Mutating a minibinder against a Colletotrichum EthD protein

The surface this binder covers is a mostly helical patch on an EthD domain-containing protein from Colletotrichum. It mixes histidines, a tyrosine and a few aliphatic side chains with acidic and basic residues. The binder is a 63-residue minibinder. All the structures and binding effects described here are computed predictions, not laboratory measurements.

Target sequence: MAYRLLLFLYRKDGITHAEFRDHYEYIHIPLTRELTGSLFPSLHARRYIERSPDGGANVLVGDKSAAGDECDAVVEIAFRDEEAARAFFAATNNGEVEDRLRKDTAHFLDRERMRVVKIGESFETRRDD

Starting binder: MSEETERKFAEFLASLGFSEEEIEELLKSSRAYYFFRFLEEYAEDEFYRTALKERFKRILKEQ

This is the structural model for those sequences.
Amino acid sequence: MAYRLLLFLYRKDGITHAEFRDHYEYIHIPLTRELTGSLFPSLHARRYIERSPDGGANVLVGDKSAAGDECDAVVEIAFRDEEAARAFFAATNNGEVEDRLRKDTAHFLDRERMRVVKIGESFETRRDD
Amino acid sequence: MSEETERKFAEFLASLGFSEEEIEELLKSSRAYYFFRFLEEYAEDEFYRTALKERFKRILKEQ
């Protein structure tokens, strides 16, 4: 049974959304891959929330007054099974690997606002054509 | 950008192997400049040096 997480990530105060994205894509993800090797998730999907010119989220439906409170990225992480997920967590929550990853996230990520939830059942429908 | 800051960034870029022409282009790029904030931490770490070299190469190609 696949083990899947959904993360809600906020940029550190003092950087732009583009700076957050660039650090995550070009520094942090490669660092995580280097440090974890074959334990890296089978899927790591970053979805960056589009910004309006004023810096808040581009809200298409709903209360636009809260656009400034919207996260910078929604991320899905998937592992083949729970055993793979546990191996990854053990490798990244221990010793020097943990220290390096936490030091790097401190440069671009607001960990106090970060949320991580377990995805339960997942369903999708695709158009037949 | 201060003269001291620009000189430090240029010296770092030279240590990564960039030419004077490439350095001039990177000094104009706000995308490259973001990473200078972490220079003291990154300058002696082989992973970060490699990652930044690759990032700066891509920035030059995209311009």
């Amino acid at each position: 049974m696949a083990y899947r997480l959904l993360l809600f990530l906020y940029r550190k105060d003092g950087i732009t959304h583009a700076e957050f994205r660039d650090h995550y894509e070009y520094i942090h993800i490669p660092l995580t891959r280097e440090l974890t090797g074959s334990l890296f998730p089978s899927l790591h999907a970053r979805r960056y929330i589009e910004r309006s010119p004023d810096g808040g989220a581009n809200v298409l439906v709903g209360d636009k007054s809260a656009a400034g409170d919207e996260c910078d990225a929604v991320v899905e992480i998937a592992f083949r099974d729970e055993e793979a997920a546990r191996a990854f967590f053990a490798a990244t929550n221990n010793g020097e690997v943990e220290d390096r990853l936490r030091k790097d996230t401190a440069h671009f990520l607001d960990r106090e606002r970060m949320r991580v939830v377990k995805i339960g059942e997942s369903f999708e429908t695709r158009r037949d054509d | 950008m201060s003269e001291e800051t620009e000189r430090k960034f240029a010296e770092f870029l030279a240590s990564l192997g960039f030419s004077e022409e490439e350095i001039e282009e990177l000094l104009k790029s706000s995308r490259a400049y973001y990473f200078f904030r972490f220079l003291e931490e990154y300058a002696e770490d082989e992973f970060y040096r490699t990652a930044l070299k690759e990032r700066f190469k891509r920035i030059l190609k995209e311009q």

At the start, the binder's third helix lays Y34, F35 and F38 across target E19, D22, H23, I27 and H107. Its fourth helix brings F47, Y48 and R55 against a stretch that includes target Y26, I27, P30 and L31. Mutations are always in the binder, and each design is made from and compared with the parent sequence, meaning the best one so far.

1. R37->M is predicted to bind more weakly than the parent sequence. The arginine, on the third helix, forms a salt bridge with target E19, which uncharged methionine cannot do. Losing that pairing is a plausible cause, although the mutant cannot be placed on the target reliably enough to check.

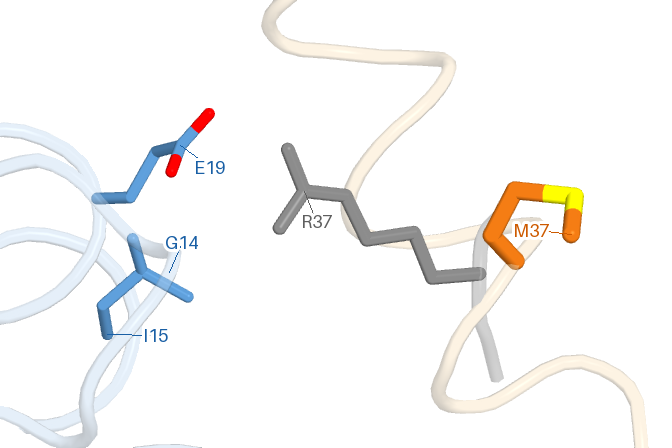
R37->M near target G14, I15 and E19, with the old side chain in gray, the new one in orange and target residues in blue. The close-ups each come from a single predicted structure, whose polar contacts are dashed; a bond that most other predictions lack is treated as absent in the text.

2. The binder receives Y42->N, and predicted binding declines. From the loop between the third and fourth helices, the tyrosine grazes target H23, I27, D104 and H107, while the smaller asparagine only brushes H107. Binder R37 also loses its salt bridge to target E19. Several light contacts may together help seat this loop.

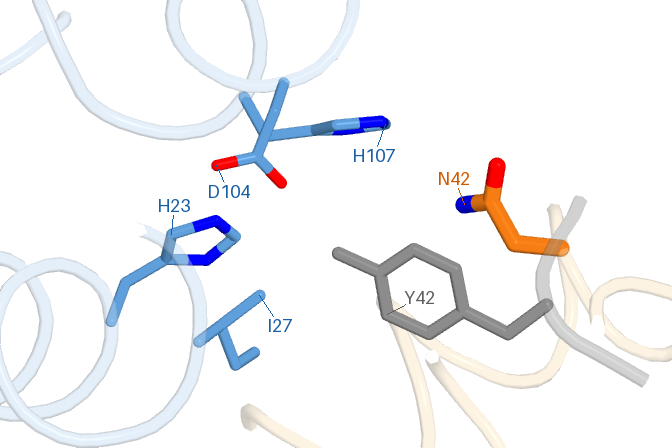
Y42->N beside target H23, I27, D104 and H107.

3. L52->E, in the fourth helix, strongly disfavors modelled binding. The leucine makes only glancing contact with target I27, yet the glutamate version has no dependable bound arrangement. One reading is that leucine supports the binder's own packing, in a nonpolar spot where a charge is costly.

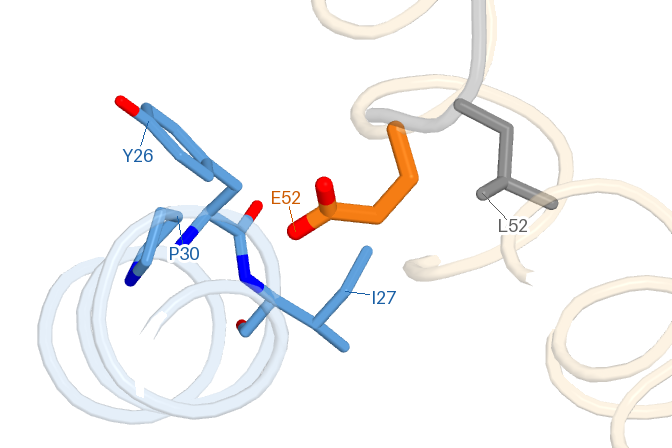
L52->E, overlaid on the parent's pose, with target Y26, I27 and P30.

4. Against the parent sequence, F38->V/F47->S/A51->V/R55->L comes out weaker in the prediction. On the fourth helix, F47 lies against target P30, L31 and E34, and serine trades that coverage for a hydrogen bond to E34. V51 now rests on target I27 and P30, L55 meets target Y26 and I27 but gives up the salt bridge to D22, and V38 stays on target H107. Binder L39 and Y48 gain packing, while Y34, R37 and E41 lose contacts. Removing the ring at 47 may be expensive, but this design cannot separate the four effects.

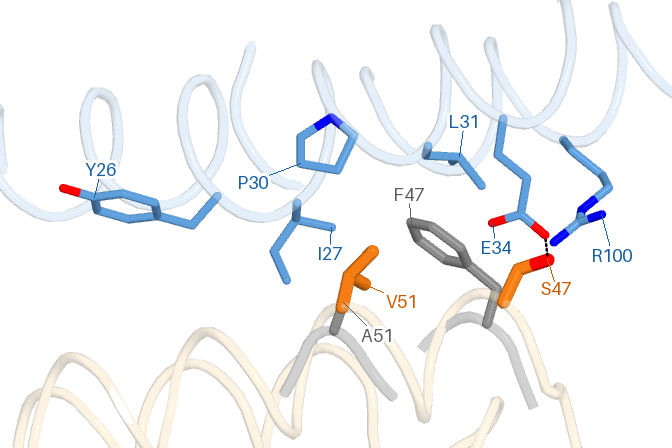
F47->S/A51->V with target Y26, I27, P30, L31 and E34.

5. With E41->R in the loop, the computed outcome is a decline in binding. Glutamate hydrogen-bonds to target H107, whereas arginine hardly reaches it. Binder L39 gains packing on target H23, I27 and H107, but binder R37 lets go of target E19. The new packing apparently does not make up for the polar losses.

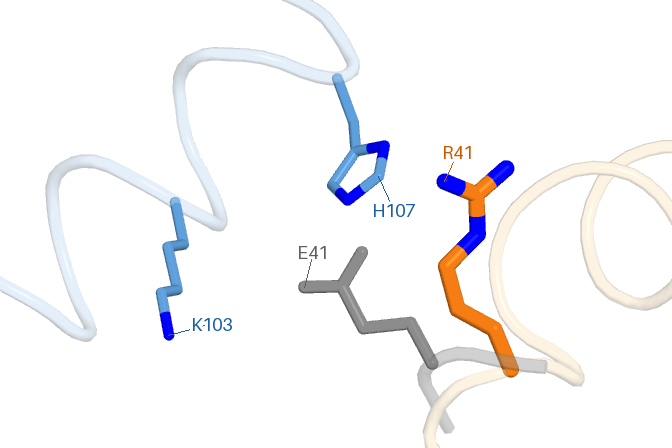
E41->R next to target K103 and H107.

6. S29->V/F38->V/F47->A/R55->L disfavors predicted binding. In the parent, loop residue S29 has no lasting contact with the target, F38 covers target H107, F47 covers target P30, L31 and E34, and R55 engages target D22 and Y26. The mutant's position is too uncertain to read new contacts from. As in design 4, a small residue at 47 accompanies a loss, though the two designs share other mutations too.

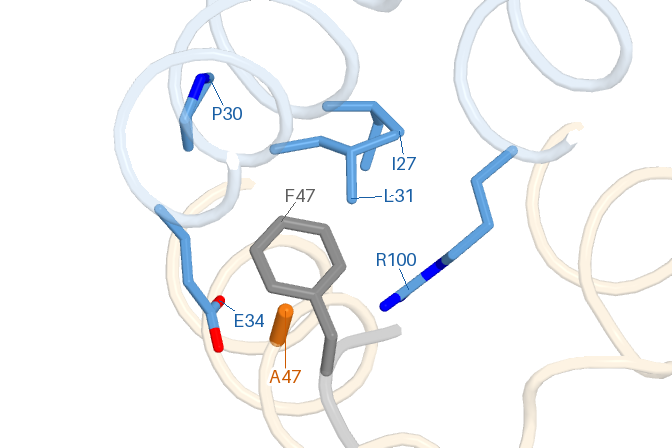
F47->A among target I27, P30, L31, E34 and R100.

7. Y34->V gives much weaker predicted binding than the parent sequence. This third-helix tyrosine leans on target E19 and H23 and hydrogen-bonds to H23, and with valine no convincing complex emerges. Valine is short, has no hydroxyl and is a poor helix former, any of which could matter when the neighboring residues stay unchanged.

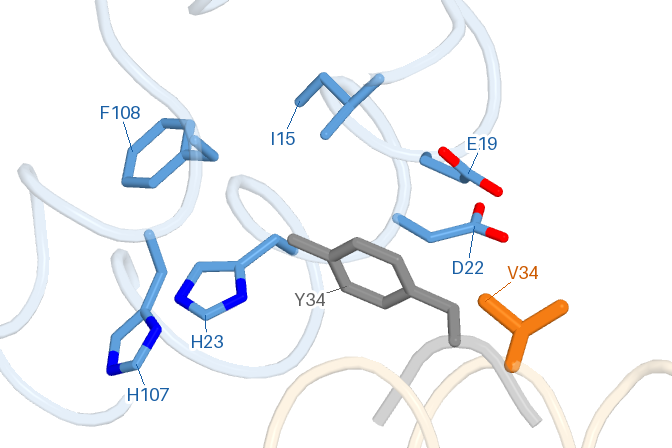
Y34->V with target I15, E19, D22, H23, H107 and F108.

8. F38->V is made on its own, and the result is a large improvement in predicted binding. Valine still sits against target H107, as phenylalanine does. The differences are nearby: binder L39 settles onto target H23 and I27, and binder Y42 gains a hydrogen bond to target H107 as binder E41 loses its own. Binder R55 also loses its salt bridge to target D22. A smaller side chain probably lets the third helix fit more snugly, a benefit that the accompanying mutations seem to mask in designs 4 and 6. This becomes the parent sequence.

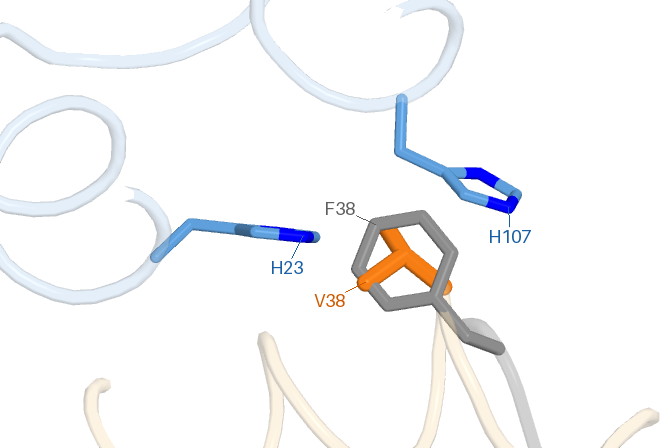
F38->V beside target H23 and H107.

9. L52->F strongly disfavors binding in the model. Phenylalanine presses on target I27, which leucine only skims. Binder L39 also reaches target H107, and binder R55 regains its salt bridge to target D22. These added contacts do not explain the result. Together with design 3, it suggests that position 52 is sensitive to shape as well as charge.

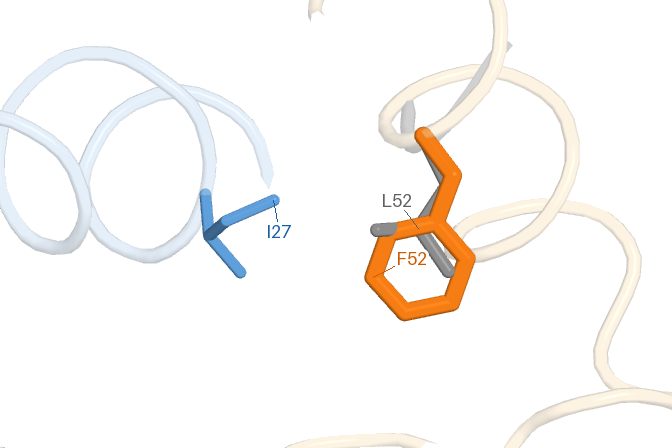
L52->F next to target I27.

10. Compared with the parent sequence, V38->M/L39->V/Y42->Q/R55->A is expected to bind more weakly. M38 keeps contact with target H107 and adds a backbone hydrogen bond, Q42 retains a hydrogen bond to that histidine and meets target K103, and A55 stays on target Y26, now joined by binder F35 and R58. The clearest loss is at 39, where leucine covers target H23 and I27 but valine scarcely reaches H23. That shortening is a reasonable suspect, though it is not tested alone.

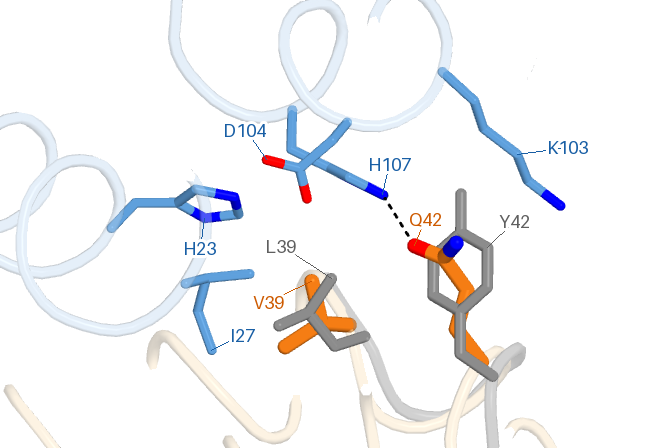
Y42->Q/L39->V with target H23, I27, K103, D104 and H107.

11. The binder takes on Y34->Q/F35->D/R37->I/R55->M, and predicted binding falls steeply. The mutations remove both rings that flank target H23, the salt bridge to target E19 and the arginine resting on target Y26. No trustworthy bound structure results. Aspartate at 35 would also put a negative charge near target D22, which may compound the loss of packing.

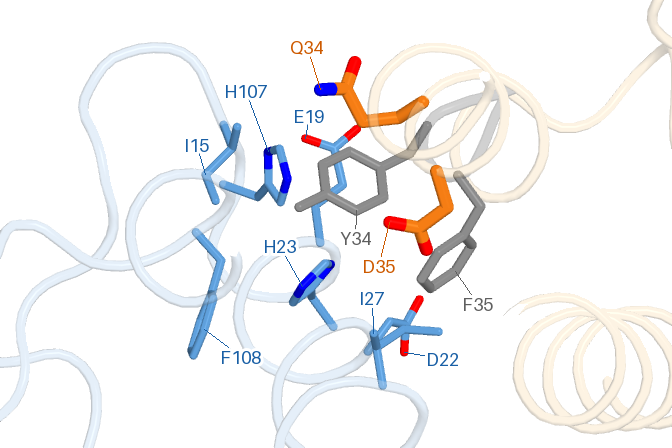
Y34->Q/F35->D near target E19, D22, H23 and I27.

12. Y34->I/F35->K/V38->T/R55->Y has a roughly neutral influence on predicted binding, so the parent sequence stays. I34 keeps target E19 but loses H23, and K35 swaps the phenylalanine's packing for a hydrogen bond to target H23. T38, similar in shape to valine, remains on target H107. Y55 lies against target D22 and Y26 and hydrogen-bonds to D22. Elsewhere, binder E41 and Y42 pick up target K103 and binder R58 meets target Y26, while binder R37 loses its salt bridge. Gains seem to offset losses, so the rings at 34 and 35 are replaceable in at least one setting.

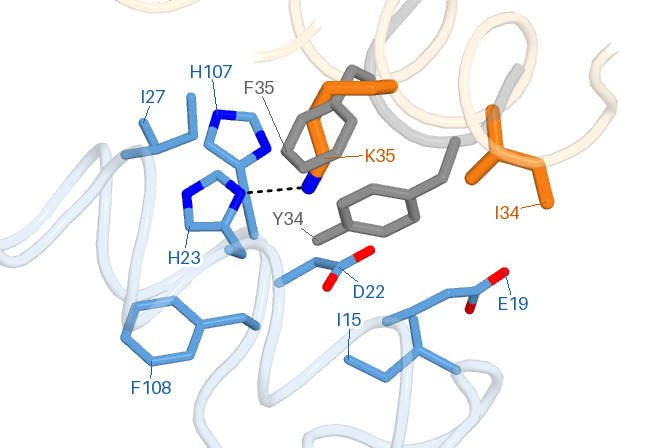
Y34->I/F35->K near target E19, D22, H23 and I27.

13. R55->L alone is modelled as weaker than the parent sequence. Leucine rests on target Y26 just as arginine does, and binder R58 joins it there. On the neighboring helix, binder R37 loses its salt bridge to target E19. That might contribute, but the contacts at 55 itself offer no explanation.

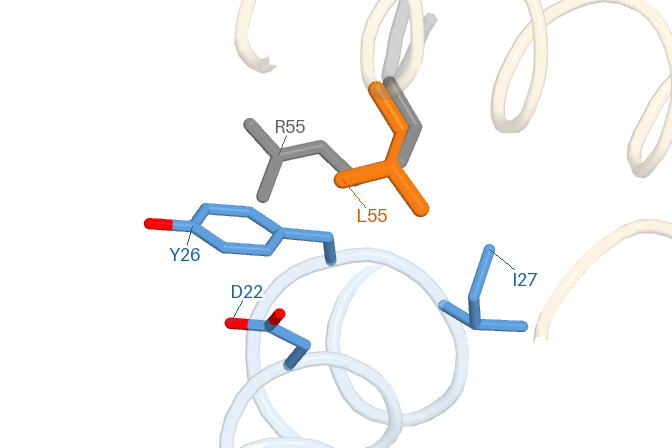
R55->L beside target D22, Y26 and I27.

14. The mutations Y42->T/T50->R/E54->K/R55->L go in together, and predicted binding improves. On the fourth helix, T50 has no consistent target contact, whereas R50 reaches target E34 to form a salt bridge. Position 54 stays clear of the target before and after, and T42 gives up the tyrosine's packing and hydrogen bond with target H107. Binder L55 and R58 both lie on target Y26. Since R55->L alone is unfavorable, the gain presumably depends on the other mutations, with the new salt bridge an appealing but unproven candidate. All four are carried into the new parent sequence.

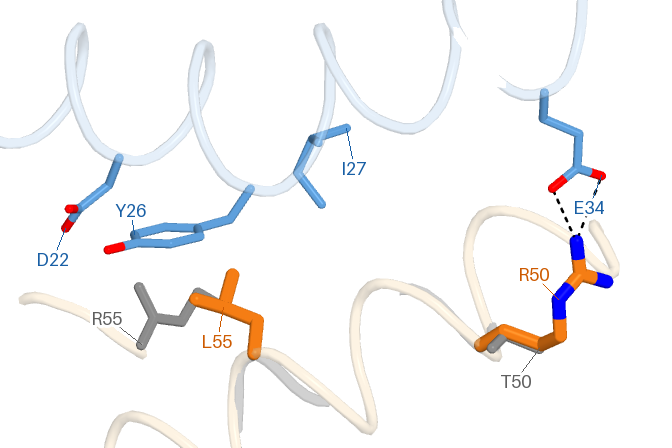
R55->L/T50->R with target D22, Y26, I27 and E34.

15. R58->P, late in the fourth helix, strongly disfavors predicted binding. Arginine lies against target Y26, and proline keeps no stable contact. Proline also lacks the backbone NH that a helix needs for hydrogen bonding, so it probably distorts this turn. A close approach of like charges, binder R31 and target R21, disappears without rescuing the design.

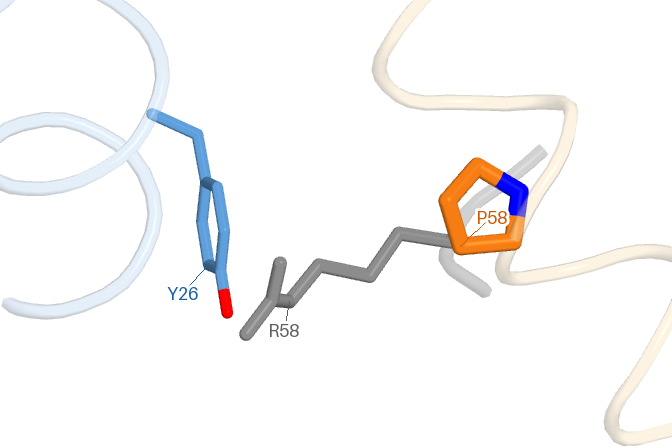
R58->P next to target Y26.

16. Set against the parent sequence, Y48->I is predicted to be far weaker. This fourth-helix tyrosine does two jobs, covering target I27 and hydrogen-bonding to target D104. Isoleucine only grazes the former and has no hydroxyl for the latter, and binder R50 loses its salt bridge to target E34 as well. The site appears to need reach and a polar tip as well as nonpolar bulk.

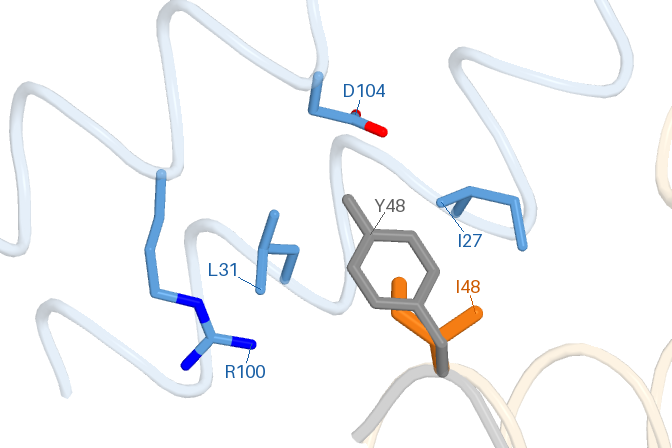
Y48->I among target I27, L31, R100 and D104.

17. With R31->Y/F47->I/L52->F/L55->V, the computed outcome is a sharp decline in binding. In the parent, third-helix R31 forms a salt bridge with target D22 despite sitting near target R21. F47 covers target P30 and L31, L52 skims target I27, and L55 rests on target Y26. The mutant has no reliable placement to compare. L52->F is already damaging alone in design 9, but the other three mutations may add to the cost.

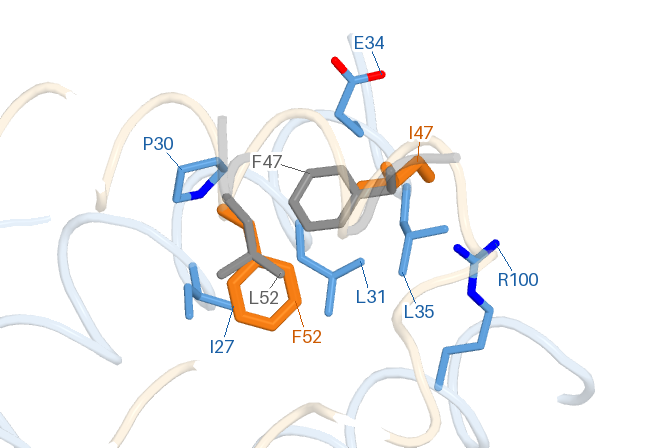
F47->I/L52->F with target I27, P30, L31, E34, L35 and R100.

The best design overall is design 14, which carries F38->V/Y42->T/T50->R/E54->K/R55->L and is predicted to bind far better than the starting binder, with a confidently modelled interface.

Final binder: MSEETERKFAEFLASLGFSEEEIEELLKSSRAYYFFRVLEETAEDEFYRRALKKLFKRILKEQ

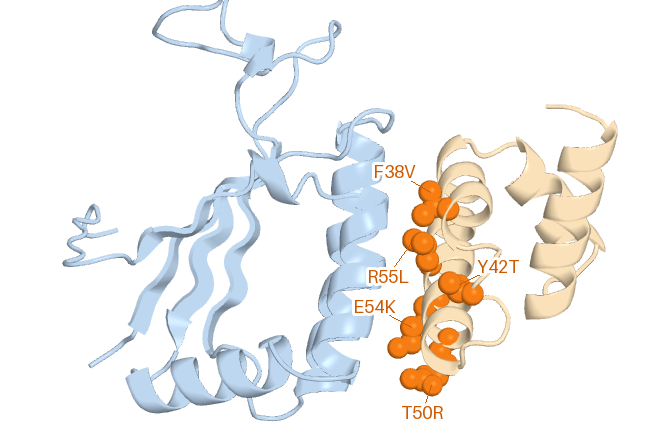
The whole final complex, with the target in pale blue, the binder in pale orange and side chains that differ from the start as orange spheres.

For this target, the predictions favor a nonpolar center spread over two binder helices. On the third, Y34, F35 and L39 gather around target H23, with the latter two also covering I27, and a compact valine at 38 suits target H107 much better than phenylalanine. On the fourth, they favor tyrosine at 48 to span target I27 and D104. The best design also keeps a large nonpolar ring at 47 over target P30 and L31, and lays L55 and R58 on target Y26. Complementary charges surround this center: binder R31 with target D22, binder D45 with target R100, and binder R50 with target E34.

The predictions argue against proline at 58, isoleucine at 48, and either glutamate or phenylalanine in place of the inconspicuous L52. They also disfavor Y34->V, R37->M, E41->R, Y42->N and R55->L as lone mutations, although positions 34, 42 and 55 can change in suitable company. Added contacts are not enough to raise predicted binding here, so each side chain is best judged together with its neighbors.